A phenylalanine at the end of a helix offers a large, greasy ring to any binder that reaches it. It marks one edge of a mostly helical site, mixing hydrophobic and charged side chains, on the TetR/AcrR family transcriptional regulator C-terminal domain-containing protein from Ligilactobacillus salivarius.

Target sequence: MEADRKVIEQFEVRRLQTDEEKYLSTHDEFYKLAVFINENSDMVRTLFSRNATIDFYRDFMDLLKEEMTIRNSFHKITYGTMIPTRYAEGIFAGEIISTIRIWVSNHNKESMESIDEFLDILGKIQIISPYHLFRPIKE

Starting binder, a three-helix minibinder of 81 residues: MSEEEELEEIKETMRAIIRLLRKLKRIKETFPEFGRHLADIFIDYYLLDLLEEIEEEHKSDEEEYKKLIKEIWKLIDEIFS

Predicted structure:
């Protein structure tokens, strides 16, 4: 019940934001996630391991796939790939998961990409994901 | 597109949102801090804008539509509780 009020308040703030304010807020949330991953890299590496947290890995993979499904369905872009949609969704989710795995696999933090470098890589993958890696399917 | 075809597409979108929210809930139950960051990202940036558009441009009196939107808000409430 109180959570409904908090979500509604967040919803109203989002509706009033400009494009620049939304961009900055988005960067802040991903930055906080990257800080968390950086501070907990051993735990995150384990979470993405097939041996220790198979349910988590599956749920996170499915989360990313559902986000892609929602984005494609609502924006009417299901024709934006030269391959079946389920494959495009899997590649999109796999790219993000692989990027996180690579970043946390560096046990020497001195050679690990900075948070800003990681976010730049992640953003570029999202830019080149299904709209730039695939051509429109004709009819 | 007919109005009925549009409603069915919106309902499929809402079903996908529900599946996403259920996965977020499971992740947060198992790993609360990591799941909170994921919820902030997926709900704050993608779902809230989408839900706003659904409510402003695609609202329906259909019973299934109302059940889906109620379930979406229920799951969001549970994730942030």
């Amino acid at each position: 019940m109180e959570a409904d009020r908090k979500v509604i308040e967040q919803f109203e703030v989002r509706r009033l934001q400009t494009d620049e304010e939304k961009y900055l807020s988005t960067h802040d949330e991903f930055y906080k996630l990257a800080v968390f991953i950086n501070e907990n890299s051993d735990m995150v590496r384990t979470l993405f391991s097939r041996n220790a947290t198979i349910d988590f890995y599956r749920d996170f993979m499915d989360l990313l796939k559902e986000e892609m499904t929602i984005r494609n369905s609502f924006h009417k872009i299901t024709y934006g790939t030269m391959i079946p949609t389920r494959y495009a969704e899997g590649i999109f989710a796999g790219e993000i998961i692989s990027t996180i795995r690579i970043w946390v696999s560096n046990h020497n933090k001195e050679s690990m990409e900075s948070i800003d470098e990681f976010l730049d890589i992640l953003g570029k993958i999202q830019i080149i994901s299904p709209y730039h890696l695939f051509r429109p399917i004709k009819e | 597109m007919s109005e009925e075809e549009e409603l069915e597409e919106i309902k499929e979108t809402m079903r996908a949102i529900i599946r996403l929210l259920r996965k977020l809930k499971r992740i947060k139950e198992t790993f609360p801090e990591f799941g909170r960051h994921l919820a902030d990202i997926f709900i704050d940036y993608y779902l809230l804008d989408l839900l706003e558009e659904i409510e402003e441009e695609h609202k329906s009196d259909e019973e299934e539509y109302k059940k889906l939107i109620k379930e979406i808000w229920k799951l969001i409430d549970e994730i942030f509780s």

The binder's first helix runs along the target from Phe74 past Ile70 and Leu63 to Phe56. Its second helix crosses target Phe36, Leu33 and Phe11, and its third reaches target Val7. Every structure and every verdict on binding here comes from computation, not measurement. Mutations are always in the binder, and each variant is built on and compared with the incumbent, the best design so far.

## Variant 1: R26I, E33D, L38E

On the matter of R26I, E33D and L38E, predicted binding suffers badly. In the starting binder, Arg26 forms a salt bridge with target Asp59, Glu33 lies against target Phe36, and Leu38 meets target Phe60. The variant cannot be placed reliably. Putting a carboxylate beside Phe60 is an obvious suspect, but the removed positive charge or shortened Glu33 could also matter.

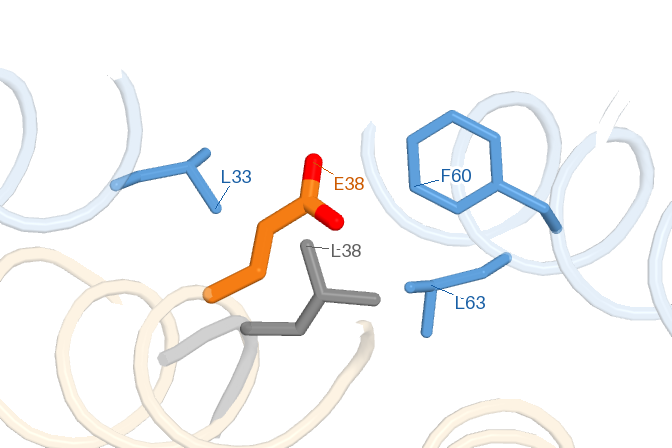
L38E, overlaid on the earlier pose near target Leu33, Phe60 and Leu63, with the old side chain gray, the new one orange and target residues blue. Throughout, dashed lines are the polar contacts of just the one model drawn; only those that persist from model to model count as bonds in the text.

## Variant 2: Y46F

The predicted outcome of Y46F for engagement of the target is an improvement. The tyrosine touches target Glu67, whereas the phenylalanine also reaches Ile70 and Arg71. Dropping the hydroxyl probably lets the ring settle against the nonpolar parts of these side chains. Elsewhere, binder Leu51 picks up target Phe11, and binder Asp44 loses its hydrogen bond to target Gln10. This becomes the incumbent.

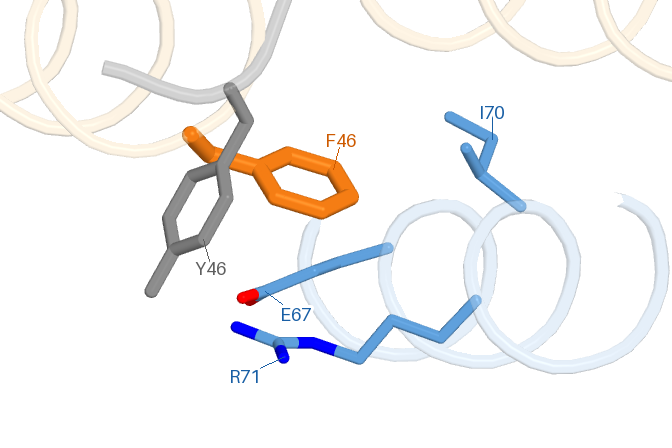
Y46F beside target Glu67, Ile70 and Arg71.

## Variant 3: R19M, D77G

R19M and D77G in the binder: likely a far poorer binder than the incumbent, by prediction. Binder Arg19 lies along target Glu66 and pairs with its charge, and methionine keeps neither interaction. Asp77 has no stable contact in the incumbent, and glycine only grazes target Asp4. The lost salt bridge may be the cost, although glycine could also loosen the third helix.

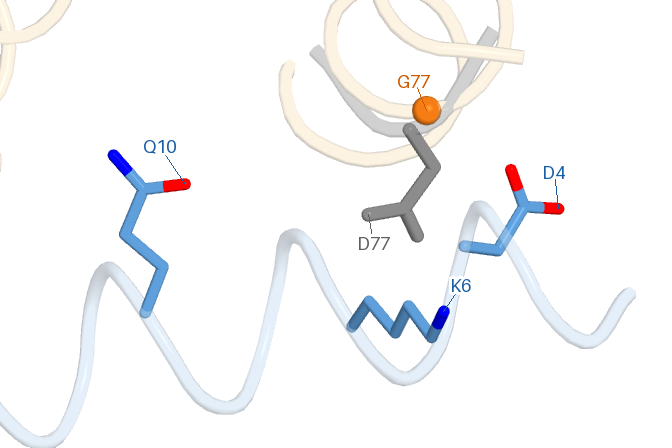
D77G near target Asp4, Lys6 and Gln10.

## Variant 4: K23R, F34Y

For the K23R, F34Y variant, the predicted strength of binding shrinks. Arg23 retains the lysine's salt bridge to target Asp62 and adds contact with Leu63. Binder Phe34 sits among target Leu33, Phe36 and Phe56, but tyrosine keeps only Phe56. The binder shifts, and its Phe31 leaves target Leu47. A hydroxyl may be unwelcome in this hydrophobic cluster, though the mutations are not separated.

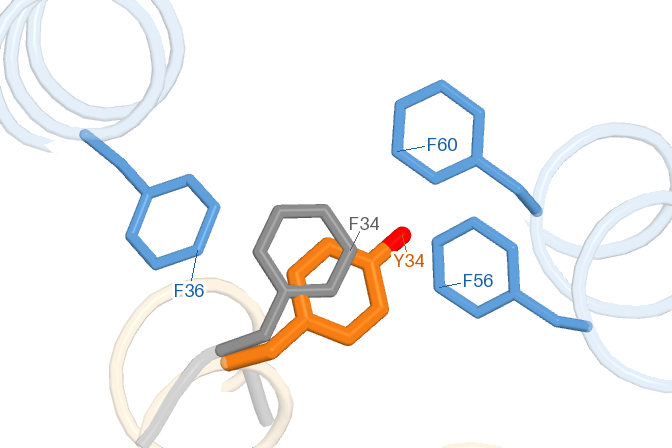
F34Y near target Phe36, Phe56 and Phe60, with the old binder overlaid on the new pose.

## Variant 5: F42L

Under F42L, predicted affinity for the target goes down sharply. Binder Phe42, in the second helix, rests against target Leu63 and Glu67, and with leucine no dependable complex emerges. This single mutation keeps the position hydrophobic, so I infer that the ring's size and flat shape are what count.

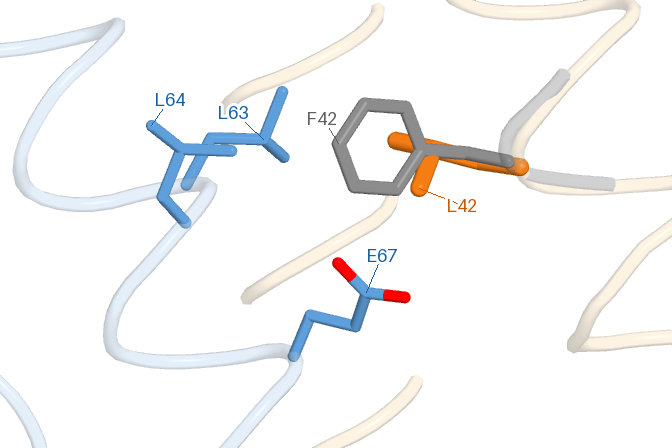
F42L beside target Leu63, Leu64 and Glu67.

## Variant 6: M1D, R19K, D40R

On the matter of M1D, R19K and D40R, modelled binding suffers severely. Binder Met1 has no regular contact, Arg19 pairs with target Glu66, and Asp40 sits close to the like-charged target Glu29. On charge alone, Lys19 and Arg40 both look reasonable, yet the variant finds no convincing placement. The contacts do not explain why.

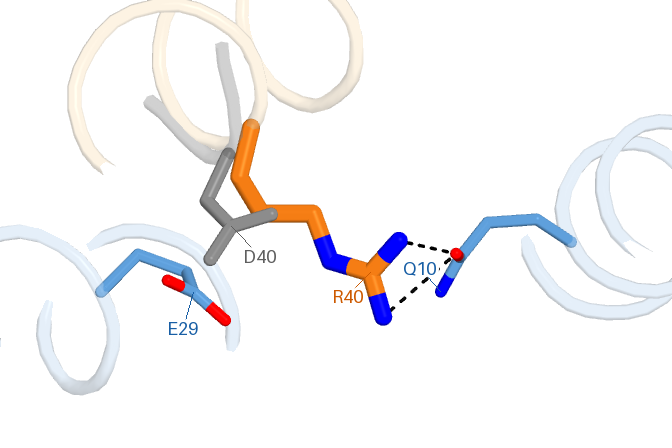
D40R near target Gln10 and Glu29.

## Variant 7: D40N, D77F

The computed outcome of D40N and D77F is better engagement of the target. Asn40 replaces the repulsion from target Glu29 with a hydrogen bond. Phe77 gives an idle third-helix position contacts with target Asp4, Val7 and Ile8. Relieving like charges and covering hydrophobic surface could each help, and I cannot divide the credit. Both are carried forward in the new incumbent.

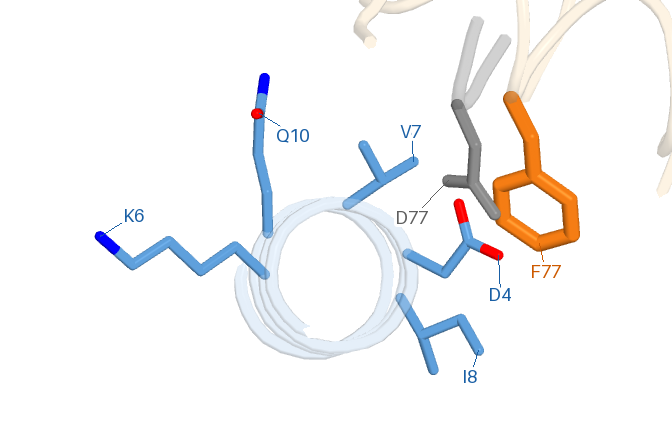
D77F among target Asp4, Lys6, Val7, Ile8 and Gln10.

## Variant 8: L24I, I43Q, L48K

L24I, I43Q and L48K in the binder: predicted to bind far more poorly than the incumbent. Binder Leu24 contacts target Leu63, Ile43 and Leu48 both touch target Phe11, and Leu48 also meets Arg14. The variant's position on the target is unresolved. Plausibly, Phe11 loses its nonpolar cover while the new lysine is repelled by Arg14.

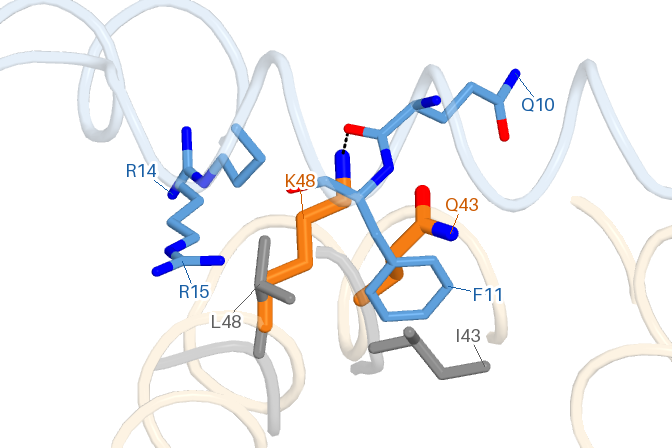
L48K and I43Q near target Gln10, Phe11, Arg14 and Arg15.

## Variant 9: L38M, Y45L

With L38M and Y45L, the expected strength of binding shrinks. Met38 keeps the leucine's contact with target Phe60 and adds Leu33. Leu45 keeps the tyrosine's contact with target Thr26 and adds Phe30. These gains do not account for the decline, a reminder that touching more residues need not mean fitting better.

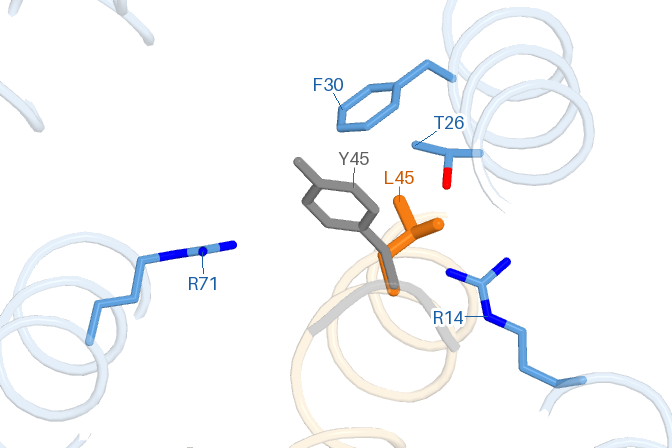
Y45L near target Arg14, Thr26, Phe30 and Arg71.

## Variant 10: L24V, F46H, E52D

Under L24V, F46H and E52D, predicted affinity holds steady. Val24 still reaches target Leu63, and Asp52 preserves the salt bridge to target Arg15. His46 gives up the phenylalanine's contacts with target Ile70 and Arg71 but hydrogen-bonds to Glu67, which may compensate. The incumbent stays.

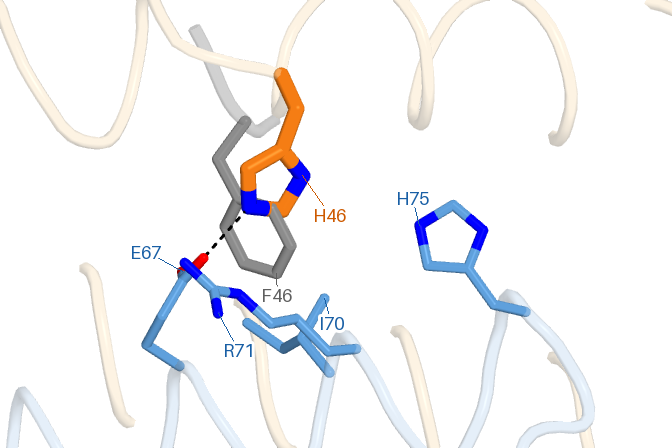
F46H beside target Glu67, Ile70, Arg71 and His75.

## Variant 11: K23I, L50I

On the matter of K23I and L50I, predicted binding improves. Ile23 touches target Asp59, Asp62 and Leu63 as the lysine did, but without its salt bridges to the aspartates. Ile50, like the leucine, lies against target Phe74. Binder Phe34 gains target Leu47, while binder Ile27 loses hydrophobic contacts. The reason for the improvement is unclear, but those salt bridges appear dispensable. This variant takes over as incumbent.

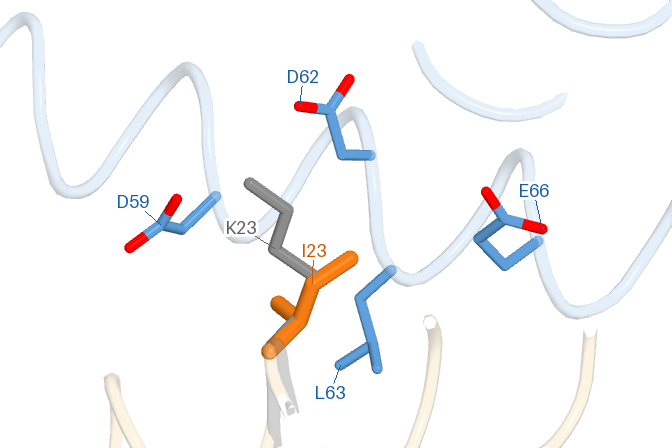
K23I beside target Asp59, Asp62, Leu63 and Glu66.

## Variant 12: E33F, D44Y, F46W

The predicted outcome of E33F, D44Y and F46W is a large loss of engagement. In the incumbent, Glu33 meets target Phe36, Asp44 brushes target Gln10, Phe11 and Arg14, and Phe46 fits against target Glu67, Ile70 and Arg71. No trustworthy pose survives. Each side chain grows, so crowding is plausible, although I cannot say where.

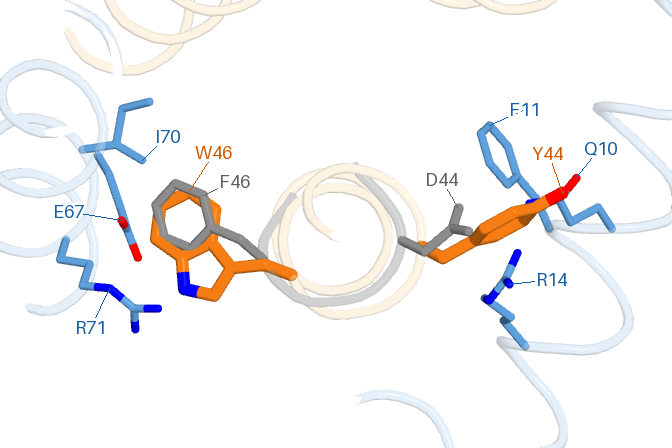
F46W and D44Y, overlaid on the earlier pose near target Gln10, Phe11, Arg14, Glu67, Ile70 and Arg71.

## Variant 13: E9Y, E55D

E9Y and E55D in the binder: predicted to be on par with the incumbent. Glu9 only skims target Ser73 and Lys76, while Tyr9 makes a backbone hydrogen bond with Ser73 and touches target Ile137. Asp55 forms a salt bridge with target Arg15 that the glutamate lacked. These peripheral contacts may be too exposed to add much, and neither mutation is kept.

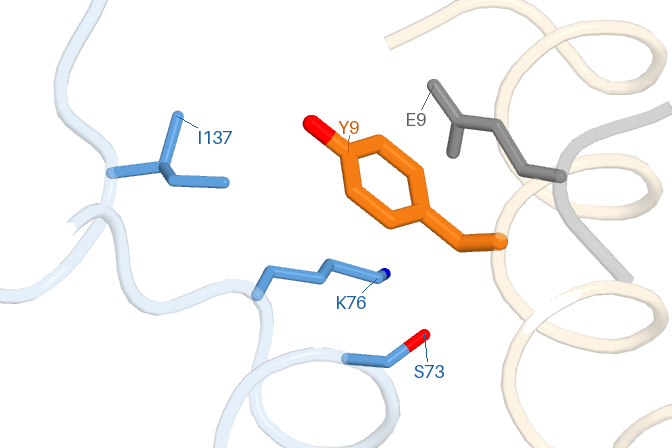
E9Y near target Ser73, Lys76 and Ile137.

## Variant 14: N40R, D44L

For the N40R, D44L variant, the modelled strength of binding persists. Arg40 adds a salt bridge to the existing contact with target Glu29 and hydrogen-bonds to target Gln10. Leu44 replaces the aspartate's light touch with firmer contact on target Phe11 and a backbone hydrogen bond with Arg14. The incumbent stays, but arginine is evidently tolerable at 40 here, so it need not have caused the loss in variant 6.

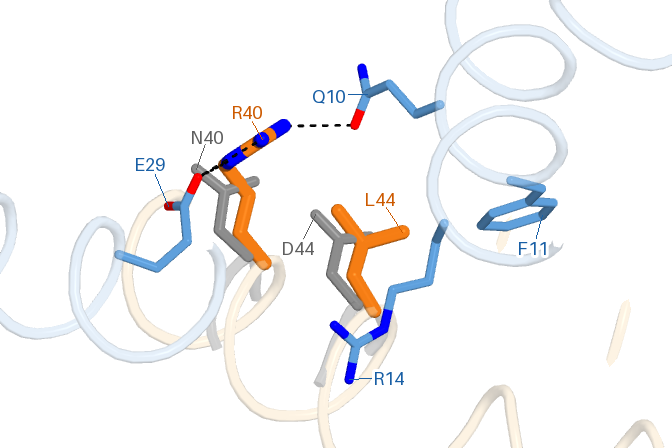
D44L and N40R near target Gln10, Phe11, Arg14 and Glu29.

## Variant 15: F31H, L48F, E52D

Under F31H, L48F and E52D, predicted affinity goes up. His31, in a binder loop, keeps the phenylalanine's contacts with target Leu47 and Phe56. Phe48 retains target Phe11 and Arg14 and extends to Gln10. Where Glu52 simply touches target Arg15 in the incumbent, Asp52 forms a salt bridge with it and also meets Phe11. Fuller coverage around Phe11 is a reasonable explanation, though no mutation is isolated and E52D also appeared in the neutral variant 10. All three enter the incumbent.

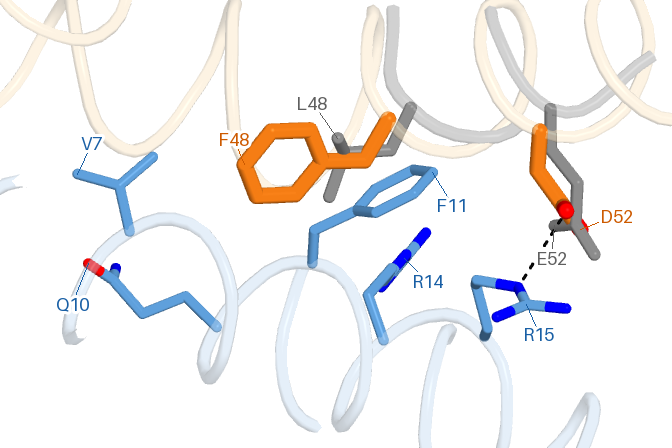
L48F and E52D near target Val7, Gln10, Phe11, Arg14 and Arg15.

## Variant 16: E33L, I76Y

On the matter of E33L and I76Y, predicted binding suffers heavily. Binder Glu33 lies against target Phe36, Ile76 scarcely reaches target Val7, and the variant yields no reliable complex. Leucine would seem a natural partner for Phe36, yet every variant replacing Glu33 has fared very poorly, always alongside other mutations. The larger Tyr76 could equally disturb the third helix.

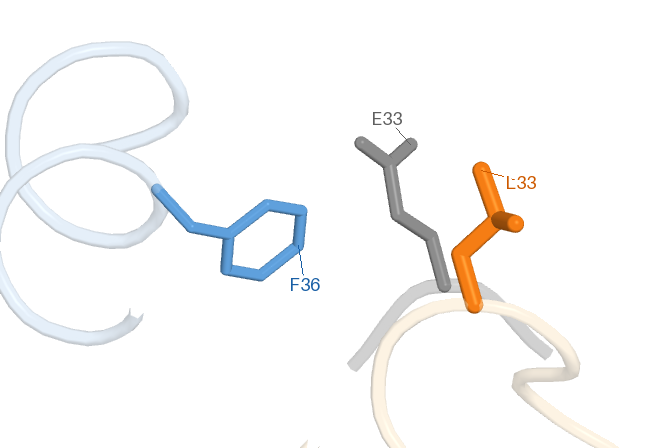
E33L, overlaid on the earlier pose beside target Phe36.

## What the target wants

The best design is variant 15, which carries K23I, F31H, D40N, Y46F, L48F, L50I, E52D and D77F. Its modelled interface is confident, and its predicted binding is far better than the starting binder's.

Final sequence: MSEEEELEEIKETMRAIIRLLRILKRIKETHPEFGRHLANIFIDYFLFDILDEIEEEHKSDEEEYKKLIKEIWKLIFEIFS

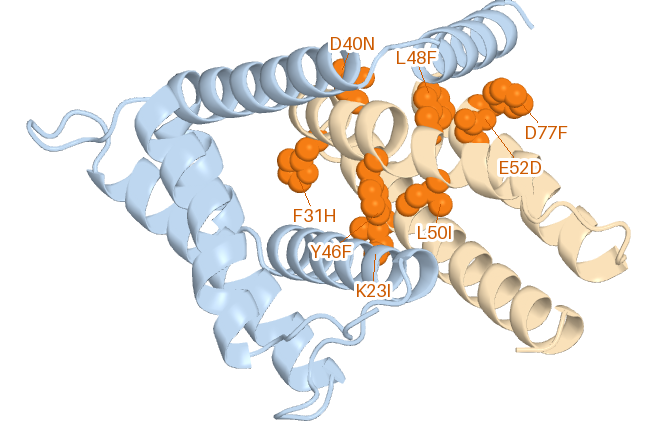
The final complex, with the target pale blue, the binder pale orange and side chains that differ from the start as orange spheres.

The predictions favor a hydrophobic center built around phenylalanines. The clearest evidence is for binder Phe42, against target Leu63 and Glu67, and Phe46, against target Glu67, Ile70 and Arg71, each tested alone. With less certainty, they favor Phe34 in the target's Leu33, Phe36 and Phe56 cluster, Phe48 at target Phe11, and Phe77 over target Val7 and Ile8. Aliphatic side chains fill in, with binder Ile23 and Leu24 at target Leu63, Leu38 at Phe60, and Ile50 at Phe74.

Around this center, the favored design matches charges: binder Arg19 and Arg26 face target Glu66 and Asp59, while binder Asp49, Asp52 and Glu56 serve the target's Lys22, Arg14 and Arg15. Position 40 accepts asparagine or arginine beside target Glu29.

The predictions argue against leucine at 42 and prefer phenylalanine to tyrosine at 46. Combined mutations also suggest avoiding polar or charged groups at 38, 43 and 48, a hydroxyl at 34, and replacement of Arg19 or Glu33. Extra contacts at the rim do not by themselves promise stronger predicted binding.